Engineer: The target is a TIGR02266 family protein from a Deltaproteobacteria bacterium: MPPPNPEDLRTGVRAPLRLRVDYERMNSFFADYTKNLSKGGTFIKTTRPLEIGARCQFSFTLPALSEPLVLEGEVTWQLSTDAARARNEDPGMGIRFLFKDAAAQRDFESLIEKMMEDSLGPDATRALLKRG

The starting nanobody, numbered sequentially along its chain, is: QVQLQESGGGLVQPGGSLRLSCAASGDISSLNLVGWYRQSPGKQRELVATIFSSGRTLHVYSVKGRFTISRENAKNAWYLQMNSLKPEDTGVYYCHAFRRGGPSSWGQGTQVTVSS

Backbone model:
Amino acid sequence: MPPPNPEDLRTGVRAPLRLRVDYERMNSFFADYTKNLSKGGTFIKTTRPLEIGARCQFSFTLPALSEPLVLEGEVTWQLSTDAARARNEDPGMGIRFLFKDAAAQRDFESLIEKMMEDSLGPDATRALLKRG
Amino acid sequence: QVQLQESGGGLVQPGGSLRLSCAASGDISSLNLVGWYRQSPGKQRELVATIFSSGRTLHVYSVKGRFTISRENAKNAWYLQMNSLKPEDTGVYYCHAFRRGGPSSWGQGTQVTVSS
């Protein structure tokens, strides 16, 4: 899974950035998603996390979909390479998704939950969503 | 519980069109999305298009611009208009109704064959 390309941020935040996040396996996406589920977003592994408060368009390439999910998000926390090493965790950033309205949020959540049910079955899906 | 029945499949020449219908019976008031899927011989079932309860739609790249999913609330029906059909569109097409936290439903499928 390639990390977002932070090179777009070296020239400053003058225009919206689109960062590409590719997943080779749906279960990797589900694991990242559930790490930040209670905050309405996902976790993105990267050795170069964006600053807290940064807003970007995130383009998620998922194996279950033939076209990317493009969502606006805001960085709400990060885990540096040093801190991640100390915890034996992956470095990266947590983002919350910024939806235009409640219907867009429900549509997204419904799609993700459907993909989880297709992959894991309904019982495992409910267990994961309850923990998040 | 929702029961689904697909119709509208058939044999069509390349470049032709078909309109698939998915008729629902039962309680559809809480459905979050309905999707059309297809299964080609020797392959796994794959998503083709989705329509959400909001009315928003999603189409996969291979059908974008050629297929259109739609909904007719008065008839409890969903449609897949398929234009500019290609041999690779051949397969069994299923509709699927999904609700969060509840049972989902699959139709029995309708065969689409694109051949000269």

Analyst: Every structure and binding outcome here is computed rather than measured.

Engineer: Take F52L+F98Q. In CDR2, F52 rests on target D107 and L111; in CDR3, F98 covers target S110, E113, K114 and E117. What's the predicted effect on binding?

Analyst: Positive, making this the baseline. L52 keeps D107, while Q98 only grazes K114 and E117. The pose shifts: binder N32 gains a hydrogen bond to D107, while binder S54 and R56 lose their bonds to it. Smaller side chains may let the nanobody settle better, though neither change is isolated.

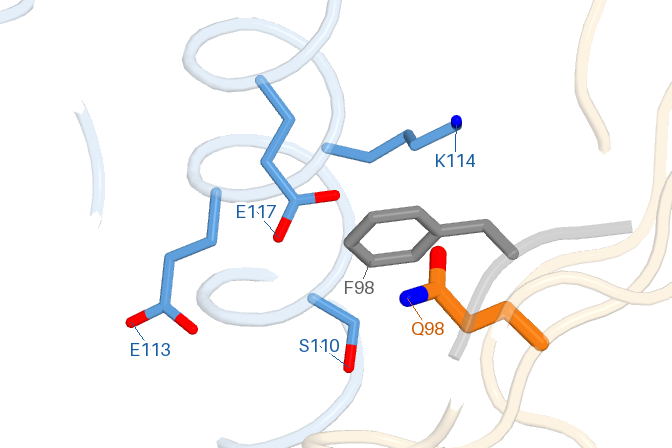
F98Q, with the old side chain gray, the new one orange, and target S110, E113, K114 and E117 blue. In every panel, a dashed line is a polar contact in that particular model; the text follows the consensus of the predictions, so the two can differ.

Engineer: L33, in CDR1, touches target S110, L111 and K114, and L52 touches D107. Does L33Y+L52M disrupt the predicted association?

Analyst: Yes, it's weakened. Y33 hydrogen-bonds to the S110 backbone but leaves L111, and M52 moves to S110 and L111. Binder S54 and R56 regain D107 as N32 and S53 lose their bonds to it, apparently a poor trade.

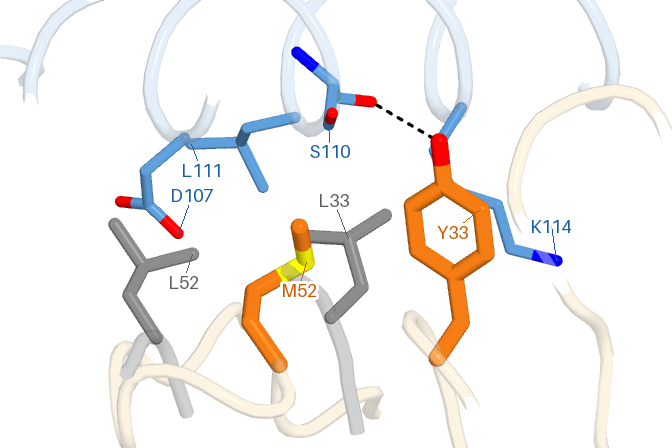
L33Y+L52M beside target D107, S110, L111 and K114.

Engineer: Binder S54 grazes target D107, and binder R100 forms salt bridges with E109 and E113. Say whether S54R+R100K raises predicted binding.

Analyst: It does, and both changes enter the baseline. K100 keeps those bridges. R54 bridges to target D101, lies against A103 and A104, and makes a backbone hydrogen bond with D107. That added reach plausibly helps, despite the like charge of the target's own K100 nearby, but the changes come together.

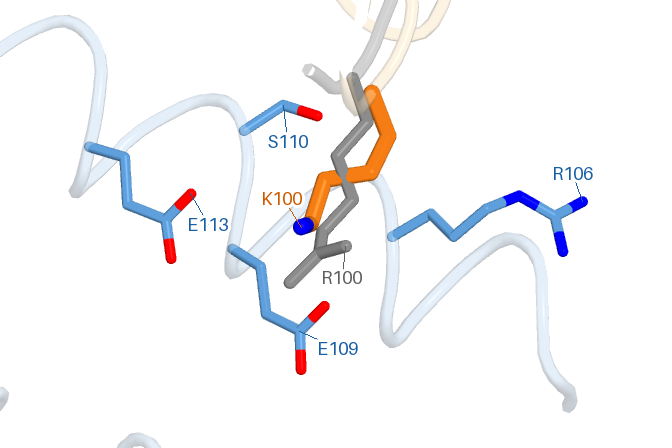
R100K beside target R106, E109, S110 and E113.

Engineer: L52 meets target D107; binder K100 meets R106, E109 and E113. Does L52F+K100R leave predicted binding intact?

Analyst: No, it impairs it badly, and no reliable pose emerges. Both residues were in the starting nanobody, so their fit probably depends on the other changes.

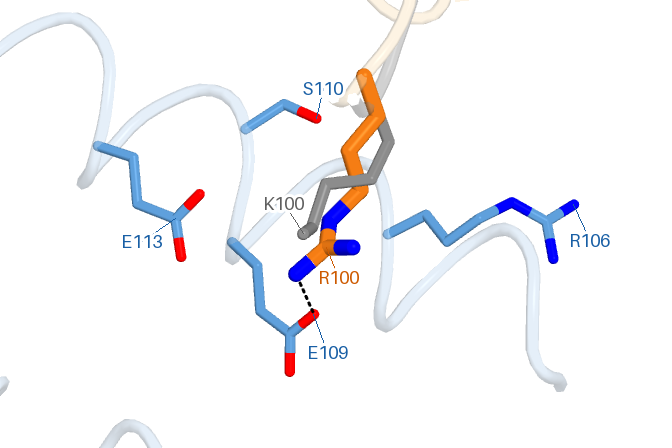
K100R beside target R106, E109, S110 and E113.

Engineer: L33F+L52F replaces the leucines lying on target D107, S110, L111 and K114. Does it sacrifice predicted strength?

Analyst: Yes, heavily, and the binder's placement is uncertain. Two rings might crowd this helix.

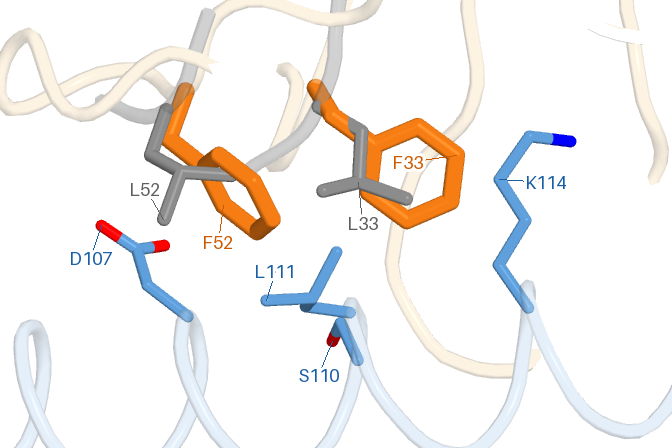
L33F+L52F beside target D107, S110, L111 and K114.

Engineer: In CDR2, L58 nestles against target L65, L69 and L111; in CDR3, H96 touches K114. How does L58I+H96Y stack up against the baseline?

Analyst: Far behind on predicted binding. Y96 still touches K114, but I58 keeps only L65, and binder N32 loses its R106 contact and D107 bond. Isoleucine branches nearer the backbone and may fit the leucine cluster poorly, though H96Y could contribute.

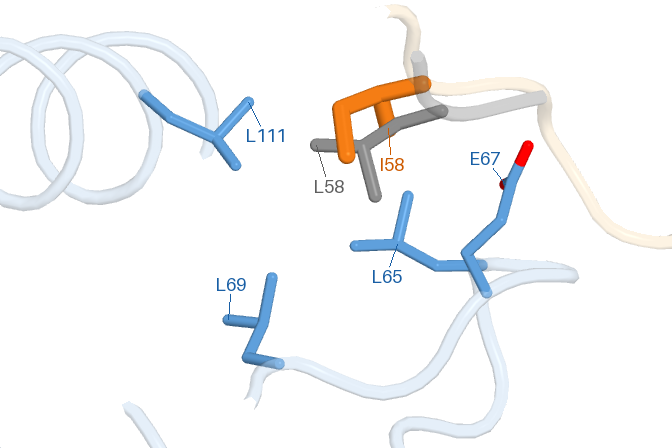
L58I beside target L65, E67, L69 and L111.

Engineer: L33A+L52F revisits the leucines on target D107, S110, L111 and K114. What's the predicted effect?

Analyst: Strongly negative, with no dependable pose. Shrinking residue 33 fares poorly too, but the shared L52F clouds its role.

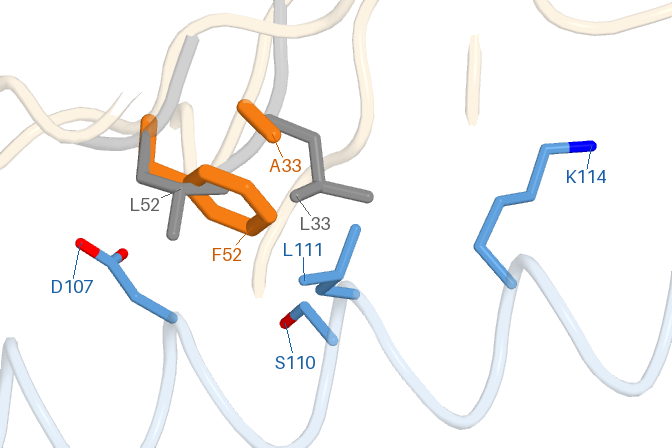
L33A+L52F laid onto the earlier pose, beside target D107, S110, L111 and K114.

Engineer: In CDR2, S53 hydrogen-bonds to target D107, and R56 brushes L69 and V70. Does S53D+R56Q disrupt the modelled association?

Analyst: Yes, severely, and the pose is unresolved. D53 would put a negative charge beside D107, so repulsion is a reasonable guess.

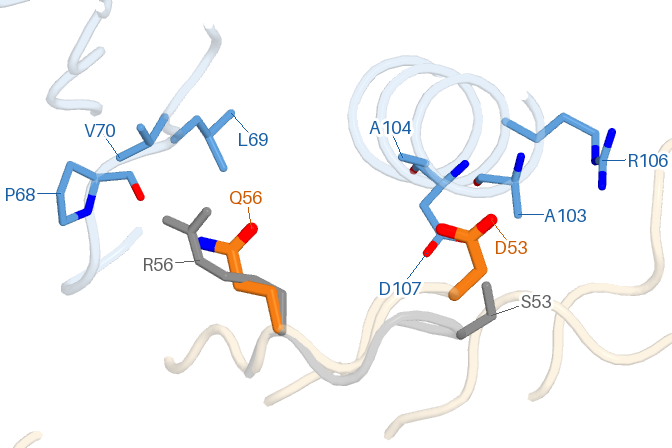
S53D+R56Q laid onto the earlier pose, near target L69, V70 and D107.

Engineer: L33 sits on target S110, L111 and K114, and S53 bonds to D107. Say whether L33Y+S53T raises predicted binding.

Analyst: It doesn't; it lowers it sharply. Y33 again trades L111 for the S110 backbone. T53 keeps a hydroxyl but finds no stable contact, and binder N32 and R54 lose their D107 bonds. That network seems sensitive to added bulk.

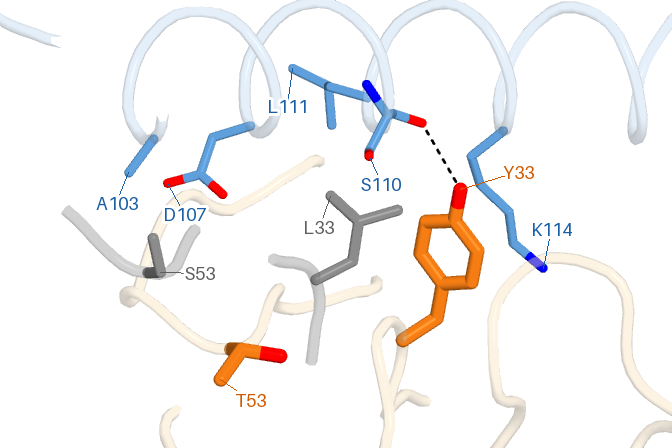
L33Y+S53T beside target A103, D107, S110, L111 and K114.

Engineer: In CDR2, T50 skims target L111, and L52 rests on D107. Does T50A+L52I leave predicted binding intact?

Analyst: No, it drops steeply. With no trustworthy pose, contacts can't explain why.

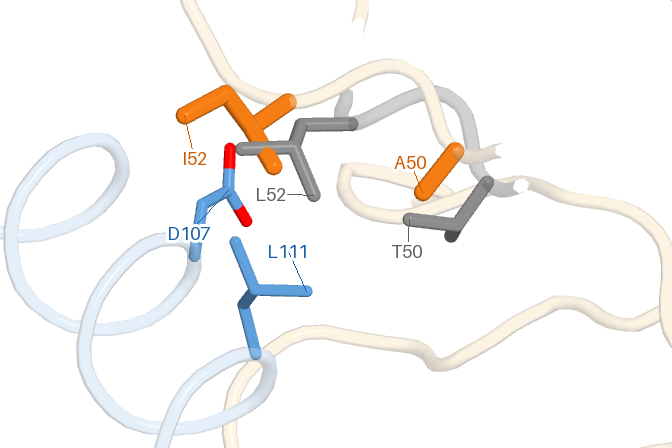
T50A+L52I beside target D107 and L111.

Engineer: L52 touches target D107, while T57, also in CDR2, grazes E67. Does L52F+T57L sacrifice predicted strength?

Analyst: Yes, a great deal, again without a settled pose. Every return to F52 has fared badly, which casts suspicion on the ring, although it never comes alone.

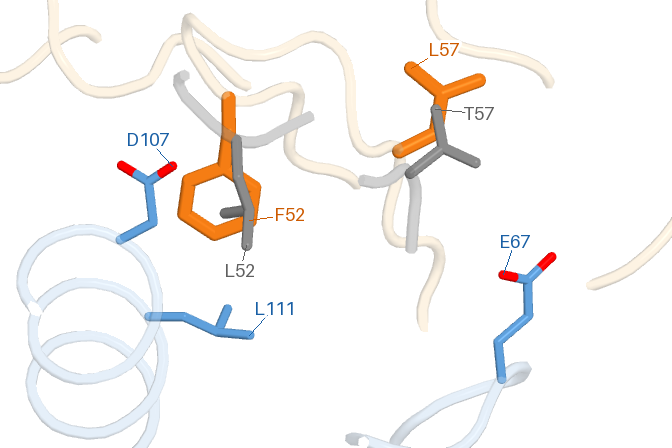
L52F+T57L beside target E67, D107 and L111.

Engineer: Binder R54 bridges to target D101, and binder K100 to E109 and E113. How does R54Y+K100H compare with the baseline?

Analyst: Roughly level in predicted binding, so the baseline stays. Y54 hydrogen-bonds to D101 and keeps A103, A104 and D107. H100 touches R106 and hydrogen-bonds to E109. Hydrogen bonds and packing can apparently stand in for these salt bridges.

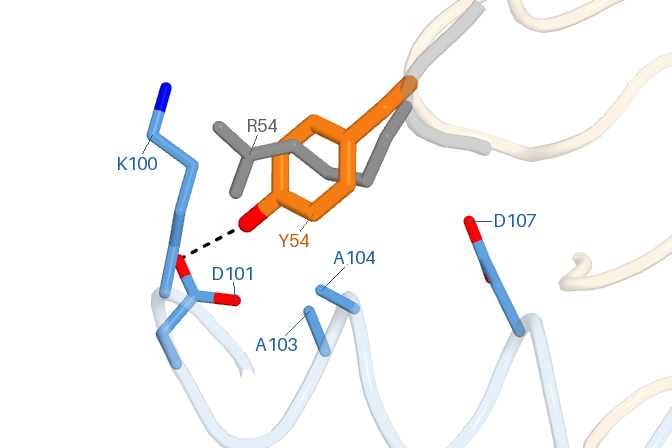
R54Y beside target K100, D101, A103, A104 and D107.

Engineer: N32, in CDR1, touches target R106 and bonds to D107, while T57 grazes E67. What's the predicted effect of N32L+T57I?

Analyst: Very negative, with no credible pose. Leucine's side chain can't hydrogen-bond to D107, a possible cause, though T57I may matter too.

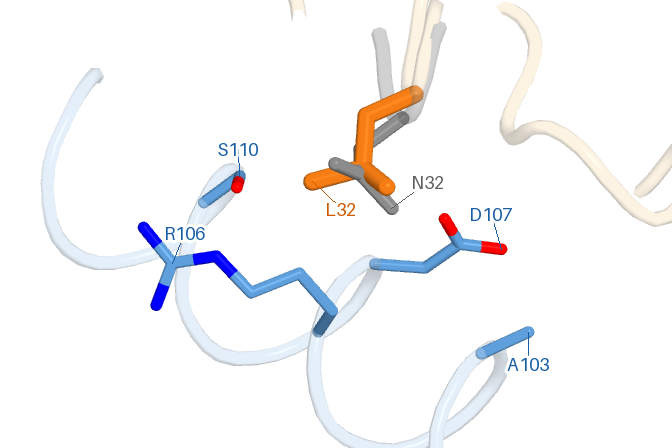
N32L beside target A103, R106, D107 and S110.

Engineer: L52 lies on target D107, and T57 brushes E67. Does L52I+T57S disrupt the predicted association?

Analyst: Yes, it's weakened. I52 adds L111, S57 still brushes E67, and binder R54 loses A103. The contacts don't clearly explain the decline.

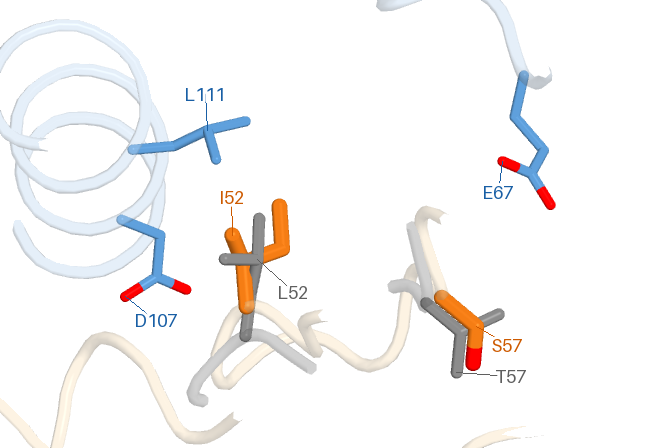
L52I+T57S beside target E67, D107 and L111.

Engineer: R56 skims target L69 and V70, and Q98 skims K114. Say whether R56H+Q98R raises predicted binding.

Analyst: It doesn't; binding is about flat, and neither change is kept. H56 grazes target P68, while R98 leans on K114 and bridges to E117. A salt bridge at the rim may add little because water competes for the charges.

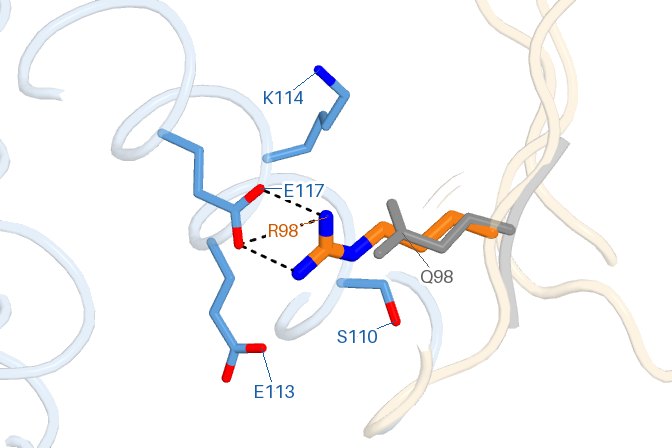
Q98R beside target S110, E113, K114 and E117.

Engineer: R54 reaches target D101, A103, A104 and D107, and T57 grazes E67. Does R54N+T57N leave predicted binding intact?

Analyst: No, it impairs it. N57 still grazes E67, but N54 keeps only the backbone bond with D107. Unlike arginine or tyrosine, asparagine seems too short to cover this patch.

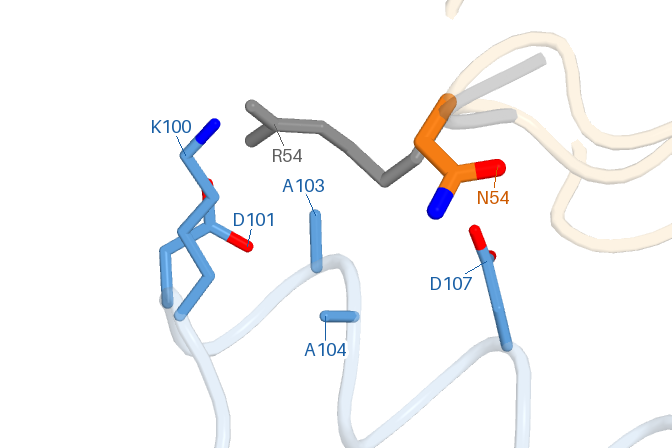
R54N beside target K100, D101, A103, A104 and D107.

Engineer: Which design comes out best overall?

Analyst: The one carrying F52L+S54R+F98Q+R100K, predicted to bind far better than the start, with a confidently modelled interface: QVQLQESGGGLVQPGGSLRLSCAASGDISSLNLVGWYRQSPGKQRELVATILSRGRTLHVYSVKGRFTISRENAKNAWYLQMNSLKPEDTGVYYCHAQRKGGPSSWGQGTQVTVSS

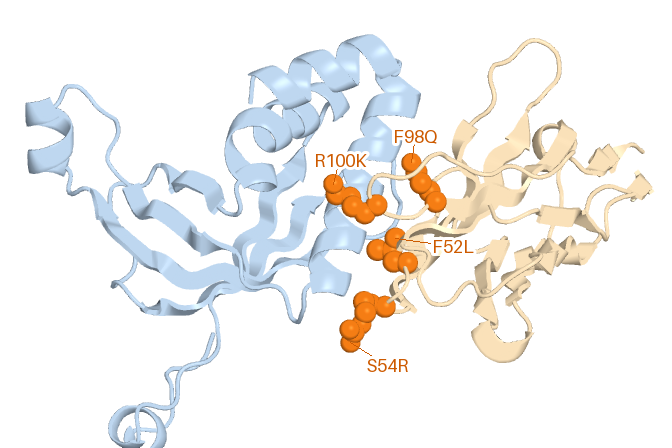
The final complex, with the target pale blue, the binder pale orange and the changed side chains as orange spheres.

Engineer: What does this target want from a binder?

Analyst: The predictions favor small polar side chains around target D107, supplied by binder N32 and S53. They favor leucines at binder 33 and 52 against that helix, and at 58 against target L65, L69 and L111. Binder 54 suits a long residue that reaches D101, such as arginine or tyrosine, and binder 100 suits a partner for E109, such as lysine or histidine.

Binder H59 hydrogen-bonds to the target's S66 and E67 loop, and framework Y37 to D118, though neither is varied. Binder 56 and 98 look more tolerant.

Since the changes all come in pairs, individual blame is inferred. On that basis, the predictions argue against rings at binder 33 or 52, isoleucine at 52 or 58, a short side chain at 54, and an acidic or greasy replacement for the hydrogen-bond partners of target D107.